The starting design was an antibody Fv, with paired heavy and light variable domains, modelled against the largely helical Hpt domain-containing protein of a Candidatus Aminicenantes bacterium. Every structure and every change in binding described here was computed, and none was checked by experiment.

Target sequence: MTQGKKSLEPEVIDLPSVLERIGGDETFLQELLKIYLEEFQSKVSELEKAVANQNFSAIQELGHSLKGSSANLSLLELQRVAYSIEMAGREANLGQSQENLKKIKEAFDRLRTYLADCNWWKSSE

Starting design: VH: EVQLVESGGGLVQPGGSLRLSCAASGFTFRNYSMNWVRQAPGKGLEWVANIEGGIDYTYYVDSVRGRFTISRDNAKNSLYLQMNSLRAEDTAVYYCAREDLSLDLSGPNFFAYWGQGTLVTVSS VL: DIQMTQSPSTLSASVGDRVTITCRASQSISSYLAWYQQKPRKAPKLLIYKASSLQSGVPSRFSGSGSGTEFTLTISSLQPDDFATYYCQQYYNDLMTFGGGTKVEIK

In silico complex, binder last:
């Protein structure tokens, strides 16, 4: 896994971790990441509606779901921001919900930018 | 092969403390979310606590919140449960359990791998 | 808390029988439900996750179905190894809960 990355900062994706969990299969990793990218768009659309409607139960549940899928793929920044969304929903904090909705979109953009620079990632979309 | 081995159970009086350990092997420990699940004698299963892989966020069942602390030492491949202010109702076999990756990536917290358990008895 | 209610609590059956165990949630949990098998003094063994997905190494006579609040575990033809206690578990939120268990006994 070849894009030399800063060892001192949280990574966009911890490739050794996720590859270990899927048996080193880089083609399967690409399939899982494509599923994640699609599900993220759907979940963020739902989250936008939940924030607009101040549906804090939905904010908490969507944050928890995004956190779990991010952790499963070792997407550490996305995991952290999704956790903050979950906690904002749990505490019924609209300001934090709005702030972290913006942050999770930015974290997602960083993931897409990272993948675009990876030589093992095929841009199929 | 994934192995989880619990230890540290025993007899303790109400109000006492115990620290449970779970030694993990056969996988990269820091990558996986880990859980404690307990079972009182002759009773069903109760989830107790979770600590996430990657970033160590923690979650607890209400009955133990403020009394129990889940922690991990990734350098030692070890999971811990510090149990304080123990009560008779905490008497149980305590299992260490590992979460697994779901292919649909919806963020599941189900338990594919379990240890053999360690018995905690809280009795006067 | 999401309460999980299993039925029946005890079931008597013979080898070859079709066995159905029901689990009901107090609110919708979508499909975030797992089934476990447990034999005396042994750790639980995962059978089914996401309501209907069979865990690797589990015999195909086990199947799961349901979504929302009602779920079933089915053993199509009971084998001697299947006499055990079965638990459902919701993982819809961070406060995971188990059903009370169903003991499957030899008739």
């Amino acid at each position: 896994m070849t894009q030399g990355k800063k060892s001192l900062e949280p990574e966009v994706i911890d490739l050794p971790s996720v590859l270990e969990r899927i048996g080193g299969d880089e083609t399967f990793l690409q399939e899982l990441l494509k599923i994640y990218l699609e599900e993220f768009q759907s979940k963020v659309s739902e989250l936008e509606k939940a924030v607009a409607n101040q549906n804090f139960s939905a904010i908490q549940e969507l944050g928890h779901s995004l956190k779990g899928s991010s952790a499963n793929l070792s997407l550490l920044e996305l995991q952290r921001v999704a956790y903050s969304i979950e906690m904002a929903g749990r505490e019924a904090n609209l300001g934090q919900s709005q702030e972290n909705l913006k942050k999770i979109k930015e974290a997602f953009d960083r993931l897409r930018t990272y993948l675009a620079d990876c030589n093992w990632w095929k841009s199929s979309e | 092969e994934v192995q989880l081995v619990e230890s540290g159970g025993g007899l303790v009086q109400p109000g006492g403390s115990l620290r449970l350990s779970c030694a993990a092997s056969g996988f990269t420990f820091r990558n996986y979310s880990m859980n404690w699940v307990r079972q009182a004698p002759g009773k069903g299963l109760e989830w107790v606590a979770n600590i996430e892989g990657g970033i160590d966020y923690t979650y607890y069942v209400d009955s133990v919140r403020g009394r129990f602390t889940i922690s991990r030492d990734n350098a030692k491949n070890s999971l811990y449960l510090q149990m304080n202010s123990l009560r008779a109702e905490d008497t149980a076999v305590y299992y260490c359990a590992r979460e697994d990756l779901s292919l649909d990536l919806s963020g599941p917290n189900f338990f594919a791998y379990w240890g053999q358990g360690t018995l905690v008895t809280v009795s006067s | 808390d999401i309460q999980m209610t299993q039925s029946p609590s005890t079931l008597s059956a013979s080898v070859g029988d079709r066995v159905t165990i029901t689990c009901r949630a107090s609110q919708s949990i979508s499909s975030y439900l797992a089934w476990y098998q447990q034999k005396p003094r042994k750790a639980p063994k995962l059978l089914i996750y996401k309501a209907s997905s069979l865990q690797s190494g589990v015999p195909s006579r086990f199947s799961g179905s349901g979504s929302g609040t009602e779920f079933t575990l089915t053993i199509s033809s009971l084998q001697p190894d299947d006499f055990a206690t079965y638990y459902c578990q919701q993982y819809y939120n961070d406060l995971m809960t188990f059903g009370g268990g169903t003991k499957v006994e030899i008739k």

Binder residues carry H: or L: for the heavy or light chain, and target residues have no prefix. Numbering runs sequentially along each chain and follows no antibody scheme.

The heavy chain made most of the contacts. CDR-H1 lay against Ser17 and Arg21, CDR-H2 spanned Lys67 and the helix from Gln79 to Glu86, and the leucines of CDR-H3 met Phe28, Leu32, Asn72 and Leu73. CDR-L3 reached Glu61 and His64. Each variant was built on and compared with the incumbent, the best design up to that point.

Variant H:Ser102→Arg + H:Gly107→Met was predicted to be affinity-lowering. In CDR-H3, the serine had grazed Asn72, while the arginine found no lasting partner. The glycine had lain close to Ser65, Gly68, Ser69 and Asn72, and the methionine leaned on Glu61, His64 and Ser65. Its bulk may have suited that close approach poorly, but neither swap could be blamed individually.

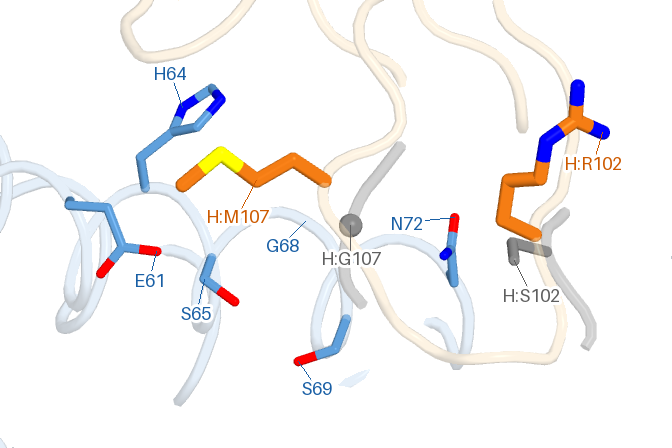
H:Gly107→Met + H:Ser102→Arg near Glu61, His64, Ser65 and Asn72, with old side chains gray, new ones orange and target residues blue. Only one of the repeated predictions is pictured each time, with dashes for its possible hydrogen bonds; the discussion ignores those that don't recur across predictions.

As a result of H:Ile55→Asp + H:Leu103→Ile, predicted affinity fell sharply. H:Ile55 in CDR-H2 had rested against Gln79 and Arg80, and H:Leu103 in CDR-H3 against Phe28. The variant could not be placed reliably on the target, so its contacts were unknown. Either the lost hydrocarbon at H:55 or the altered branching at H:103 could have mattered.

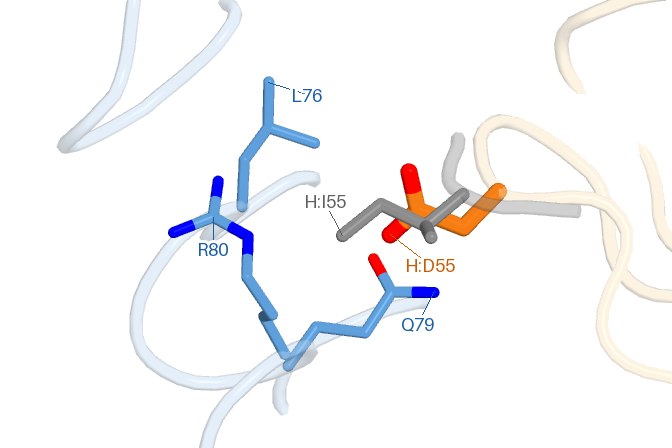
H:Ile55→Asp beside Leu76, Gln79 and Arg80.

Carrying H:Ile55→Glu + L:Tyr32→Thr, the binder was expected to bind worse than the incumbent. The CDR-L1 tyrosine had only brushed Ser65, and again no trustworthy binding arrangement emerged. An acid near Arg80 might seem attractive, but long polar side chains also offer carbon stems for hydrophobic contact, which isoleucine may have exploited. The second swap left that reading uncertain.

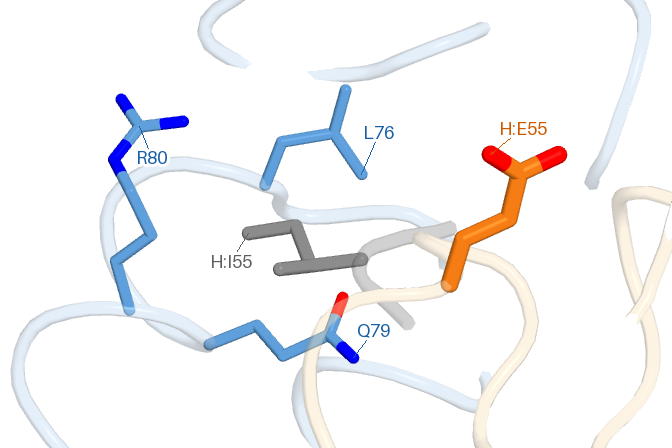
H:Ile55→Glu near Leu76, Gln79 and Arg80, with the variant laid onto the earlier design's pose.

Variant H:Asn31→Ser was computed to be affinity-enhancing and became the incumbent. Like the asparagine, this CDR-H1 serine hydrogen-bonded to Ser17 and, through the backbone, to Arg21, but its close contact shifted from Ser17 to Arg21. H:Ile55 also gained a backbone hydrogen bond to Gln79. The smaller polar side chain perhaps let the loop settle more comfortably.

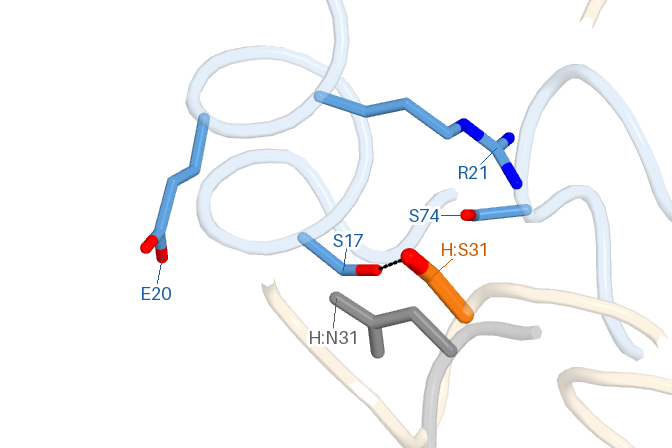
H:Asn31→Ser among Ser17, Glu20, Arg21 and Ser74.

With H:Tyr59→Glu, predicted affinity decreased. The CDR-H2 tyrosine had hydrogen-bonded to Lys67 and Glu86, whereas the glutamate formed a salt bridge with Arg90. Neighboring H:Tyr57 also lost its contact with Arg80. Exposed salt bridges compete with water, and this one apparently did not repay what was given up.

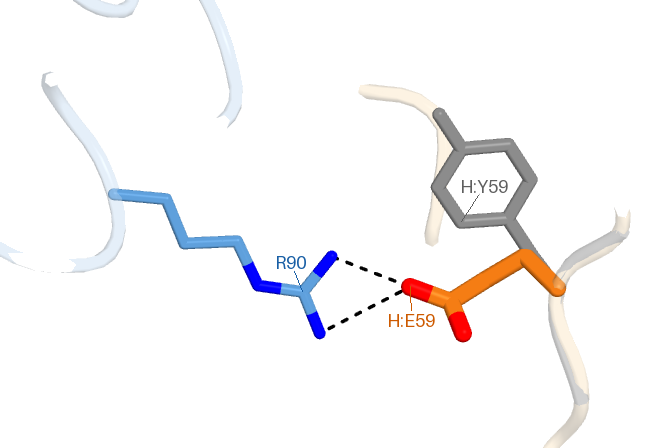
H:Tyr59→Glu and Arg90, with the old binder laid onto the new pose.

Carrying H:Gly54→Asn, the binder was modelled to bind like the incumbent, which stayed in place. The CDR-H2 glycine had only skimmed Leu76 and Gln79. Asparagine nestled against Leu76 and hydrogen-bonded to Gln79 and the Ala71 backbone, but H:Ile55 lost its backbone bond to Gln79. The gains and the loss may have cancelled.

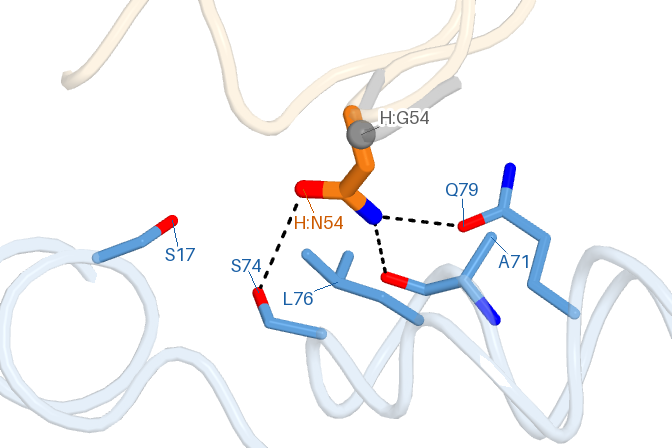
H:Gly54→Asn near Ala71, Leu76 and Gln79.

Variant L:Asn93→Ser was predicted to be affinity-preserving and was not kept. The CDR-L3 asparagine had a marginal contact with His64, and the serine had no persistent one, suggesting that this side chain contributed little.

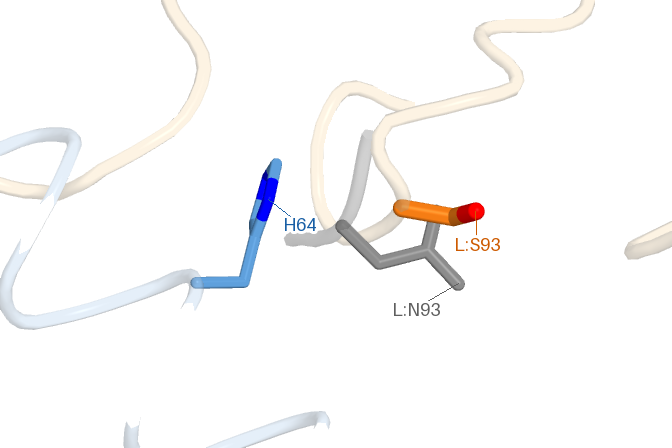
L:Asn93→Ser beside His64.

After H:Thr28→Ser, computed affinity held, and the threonine stayed. Both CDR-H1 side chains offered a hydroxyl to Glu20, while the close contact moved from Ser17 to Glu20 and H:Ser31 lost its bond to Ser17. Threonine's extra methyl group seemed dispensable.

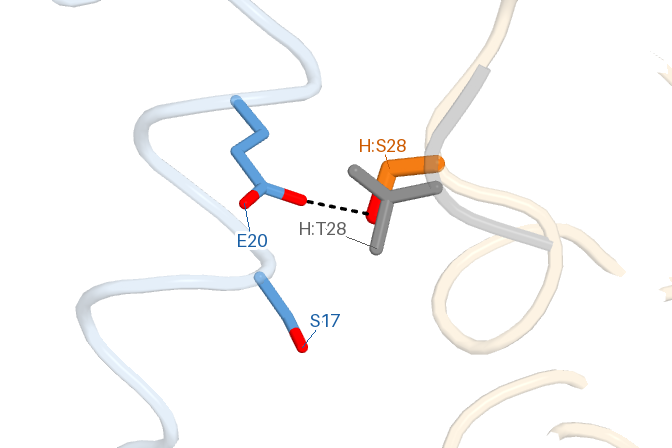
H:Thr28→Ser beside Ser17 and Glu20.

Carrying H:Leu105→Ile, the binder was expected to match the incumbent, so the leucine remained. It had sat among Leu32, Ile35 and Leu73. Isoleucine kept Leu73, met Tyr36 and Ser69, and added a backbone hydrogen bond to Asn72. This greasy patch appeared to accept either shape from CDR-H3.

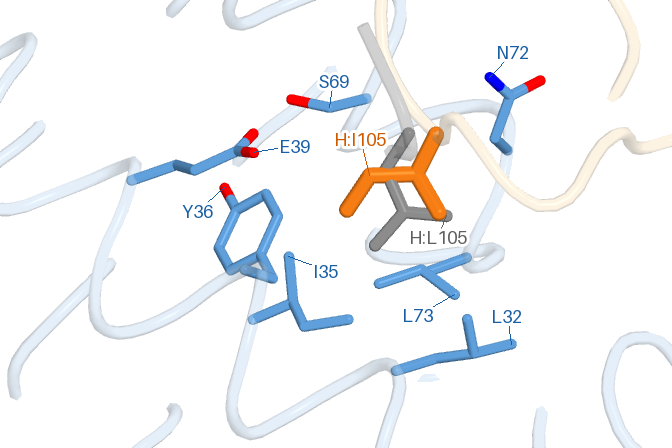
H:Leu105→Ile among Leu32, Ile35, Tyr36, Ser69, Asn72 and Leu73.

Variant H:Gly54→Asn + H:Leu101→Tyr was predicted to be affinity-enhancing, and both swaps were carried forward. The asparagine again engaged Leu76 and Gln79. In CDR-H3, the leucine had touched only Asn72, while the tyrosine also reached Arg21. H:Leu105 gained contact with Asn72 and H:Gly107 a backbone bond to Ser69, although H:Leu103 left Phe28. Since H:Gly54→Asn alone had been neutral, the gain probably came from the longer reach at H:101 or from the combination.

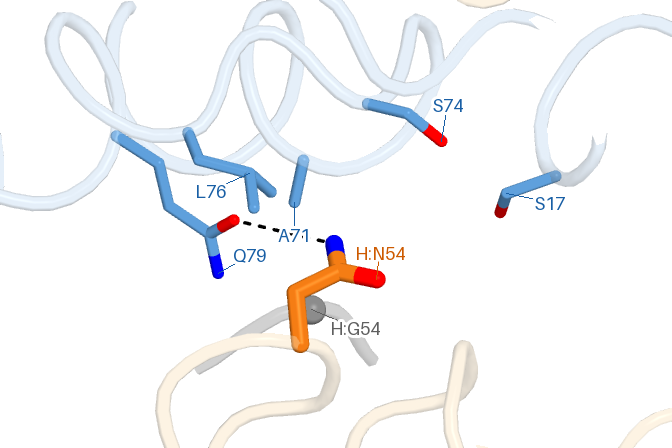
H:Gly54→Asn with Ser17, Ala71, Ser74, Leu76 and Gln79.

Following H:Thr58→Lys, predicted affinity was about unchanged, and the swap was dropped. The CDR-H2 threonine had lightly touched Tyr83, and the lysine found no regular partner. A charge with nothing to pair with presumably added little.

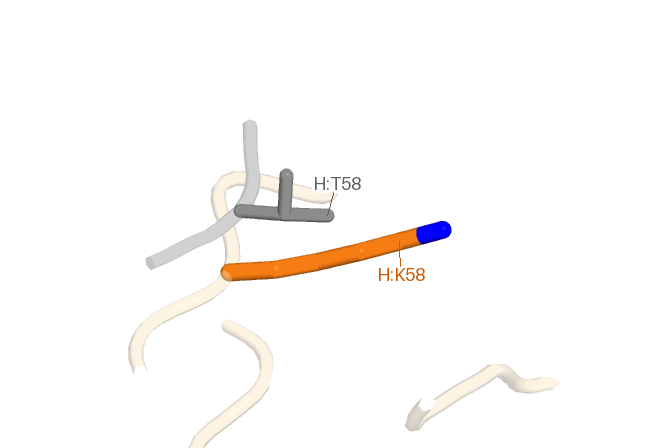
H:Thr58→Lys, with no target residue near enough to be drawn.

Carrying H:Ile55→Ser + H:Pro108→Phe, the binder was computed to bind far worse than the incumbent. The isoleucine had covered Gln79 and Arg80, and the CDR-H3 proline had fitted against His64 and Ser65. No dependable model of the complex emerged. Serine offers little hydrophobic surface, and phenylalanine adds bulk while removing proline's backbone restraint, so either swap was a plausible cause.

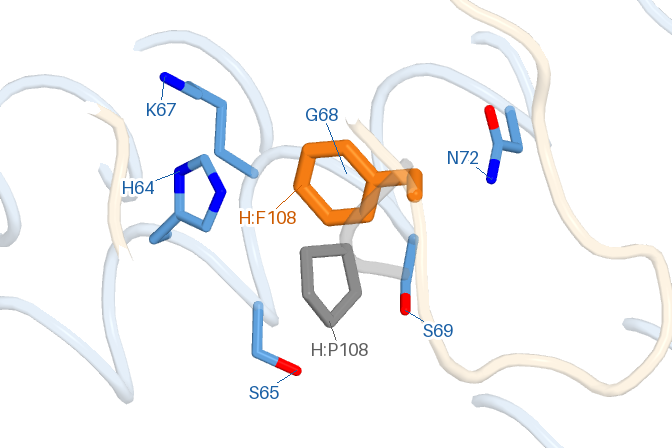
H:Pro108→Phe near His64, Ser65 and Gly68, with the variant laid onto the earlier design's pose.

Variant L:Met96→Tyr was predicted to be strongly affinity-enhancing and became the incumbent. The CDR-L3 methionine had made no consistent contact, whereas the tyrosine settled against His64. Its rigid aromatic ring probably suited the flat histidine better than a flexible chain did. Changes elsewhere may have contributed: hydrogen bonds formed from H:Ser31 to Ser17, H:Asn54 to the Ala71 backbone and the H:Tyr60 backbone to Arg90, although H:Arg30 lost a salt bridge with Asp14.

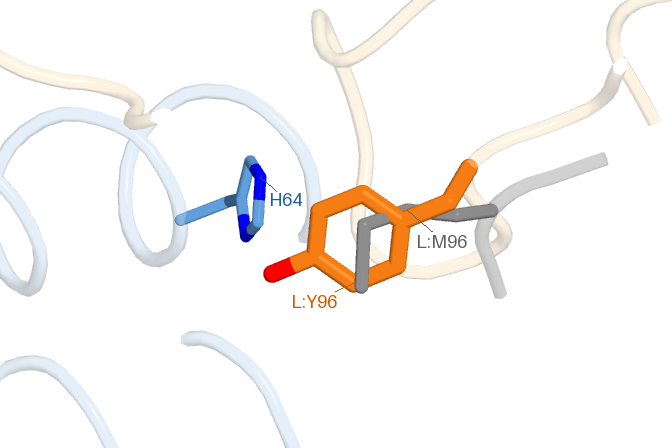
L:Met96→Tyr beside His64.

As a result of H:Tyr101→Gln, modelled affinity hardly moved, and the tyrosine was retained. Glutamine kept the contact with Asn72 and replaced the ring's contact with Arg21 by a hydrogen bond. Reaching both residues therefore seemed to matter more than being aromatic.

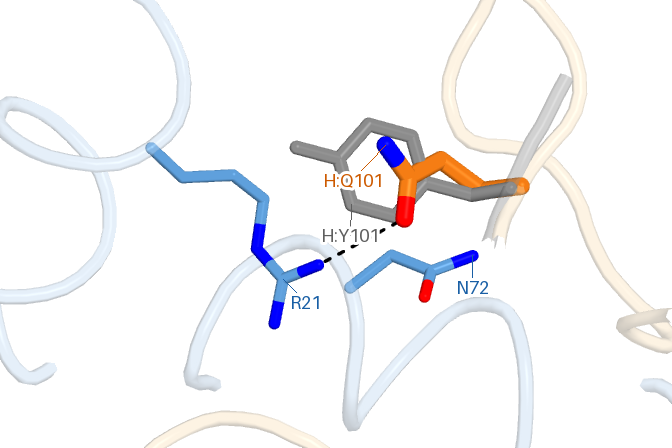
H:Tyr101→Gln with Arg21 and Asn72.

Carrying L:Tyr91→His, the binder was expected to bind much more weakly than the incumbent. This CDR-L3 position kept its backbone hydrogen bond to His64, so its own contacts did not explain the drop. Elsewhere, L:Gln27 lost its bond to Glu61, H:Ser31 its bond to Ser17, and H:Tyr59 its contact with Met87. The larger ring may have supported the binder's own loops.

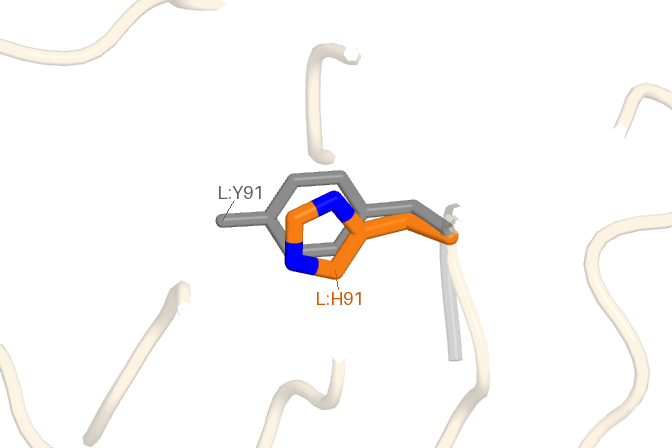
L:Tyr91→His, with no target residue close enough to be drawn.

Variant H:Ile55→Leu + L:Leu95→Tyr was computed to be strongly affinity-lowering. Leucine still lay against Gln79 and Arg80, and the CDR-L3 tyrosine only grazed Gln60 and Arg90, much as its predecessor had grazed Arg90. However, backbone bonds from H:Thr58 to Tyr83 and H:Tyr60 to Arg90 disappeared, and like charges drew together, H:Glu52 with Glu86 and H:Arg65 with Arg90. This suggested a shift in how CDR-H2 sat, which either swap could have caused.

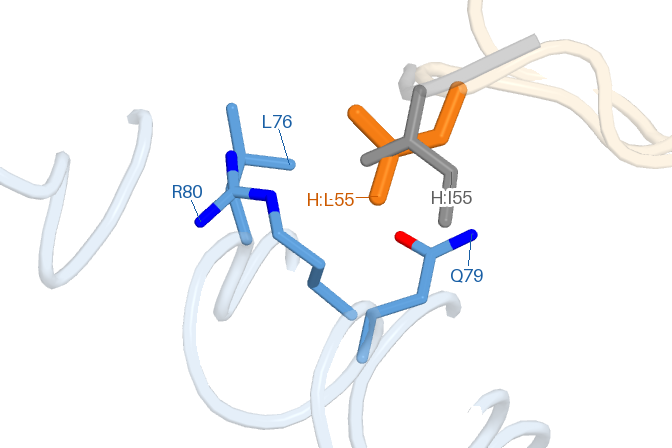
H:Ile55→Leu beside Leu76, Gln79 and Arg80.

With H:Asp104→Arg, predicted affinity declined. The CDR-H3 aspartate had brushed Leu32 and Ile35, and the arginine pressed against Ile35 without finding a charged partner. L:Gln27 lost its bond to Glu61, and H:Arg65 approached the like-charged Arg90. A bulky cation may have been awkward beside this hydrophobic patch.

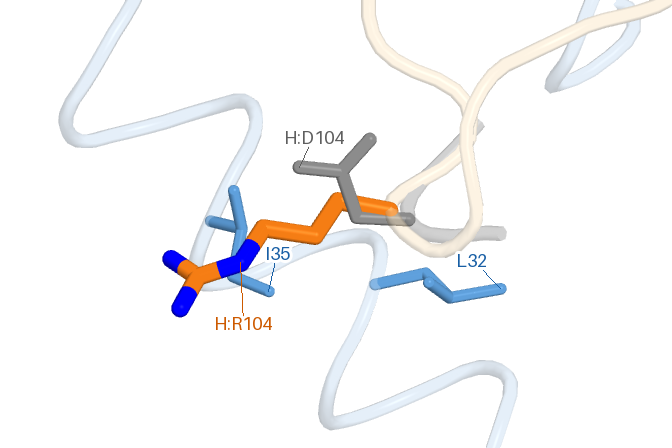
H:Asp104→Arg beside Leu32 and Ile35.

The best design overall carried H:Asn31→Ser + H:Gly54→Asn + H:Leu101→Tyr + L:Met96→Tyr. It was predicted to bind far better than the start, and its interface was modelled with confidence.

Final design: VH: EVQLVESGGGLVQPGGSLRLSCAASGFTFRSYSMNWVRQAPGKGLEWVANIEGNIDYTYYVDSVRGRFTISRDNAKNSLYLQMNSLRAEDTAVYYCAREDYSLDLSGPNFFAYWGQGTLVTVSS VL: DIQMTQSPSTLSASVGDRVTITCRASQSISSYLAWYQQKPRKAPKLLIYKASSLQSGVPSRFSGSGSGTEFTLTISSLQPDDFATYYCQQYYNDLYTFGGGTKVEIK

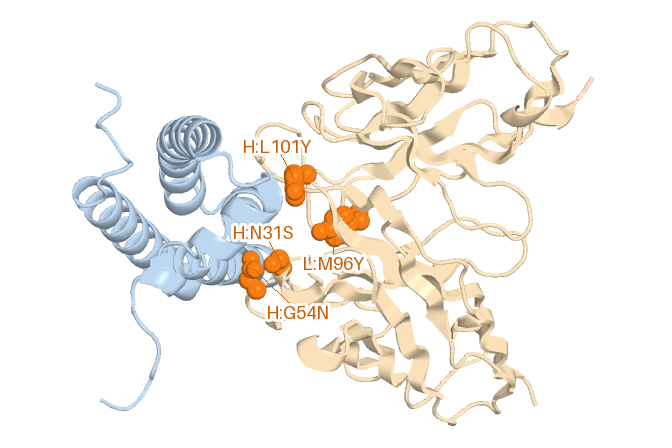
The whole final complex, with the target pale blue, the binder pale orange and side chains that differ from the start as orange spheres.

For this target, the predictions favored an aromatic ring at L:96 against His64, a small polar side chain at H:31 beside Ser17 and Arg21, and a tyrosine or glutamine at H:101 spanning Arg21 and Asn72. They also favored keeping tyrosine at H:59 near Lys67 and at L:91. Either leucine or isoleucine served at H:105 in the patch around Leu32 and Leu73, and either threonine or serine at H:28 facing Glu20. Around Lys67 and Gln79, H:Glu52 supplied a salt bridge and a hydrogen bond, though it was never varied, and H:Asn54 fitted without helping on its own.

H:Ile55 against Gln79 and Arg80, along with H:Gly107 and H:Pro108 close to the His64 helix, looked safest left alone, although each was changed only alongside another swap. The predictions argued against glutamate at H:59, arginine at H:104 and histidine at L:91, and they did not reward a new contact that came at the expense of established ones.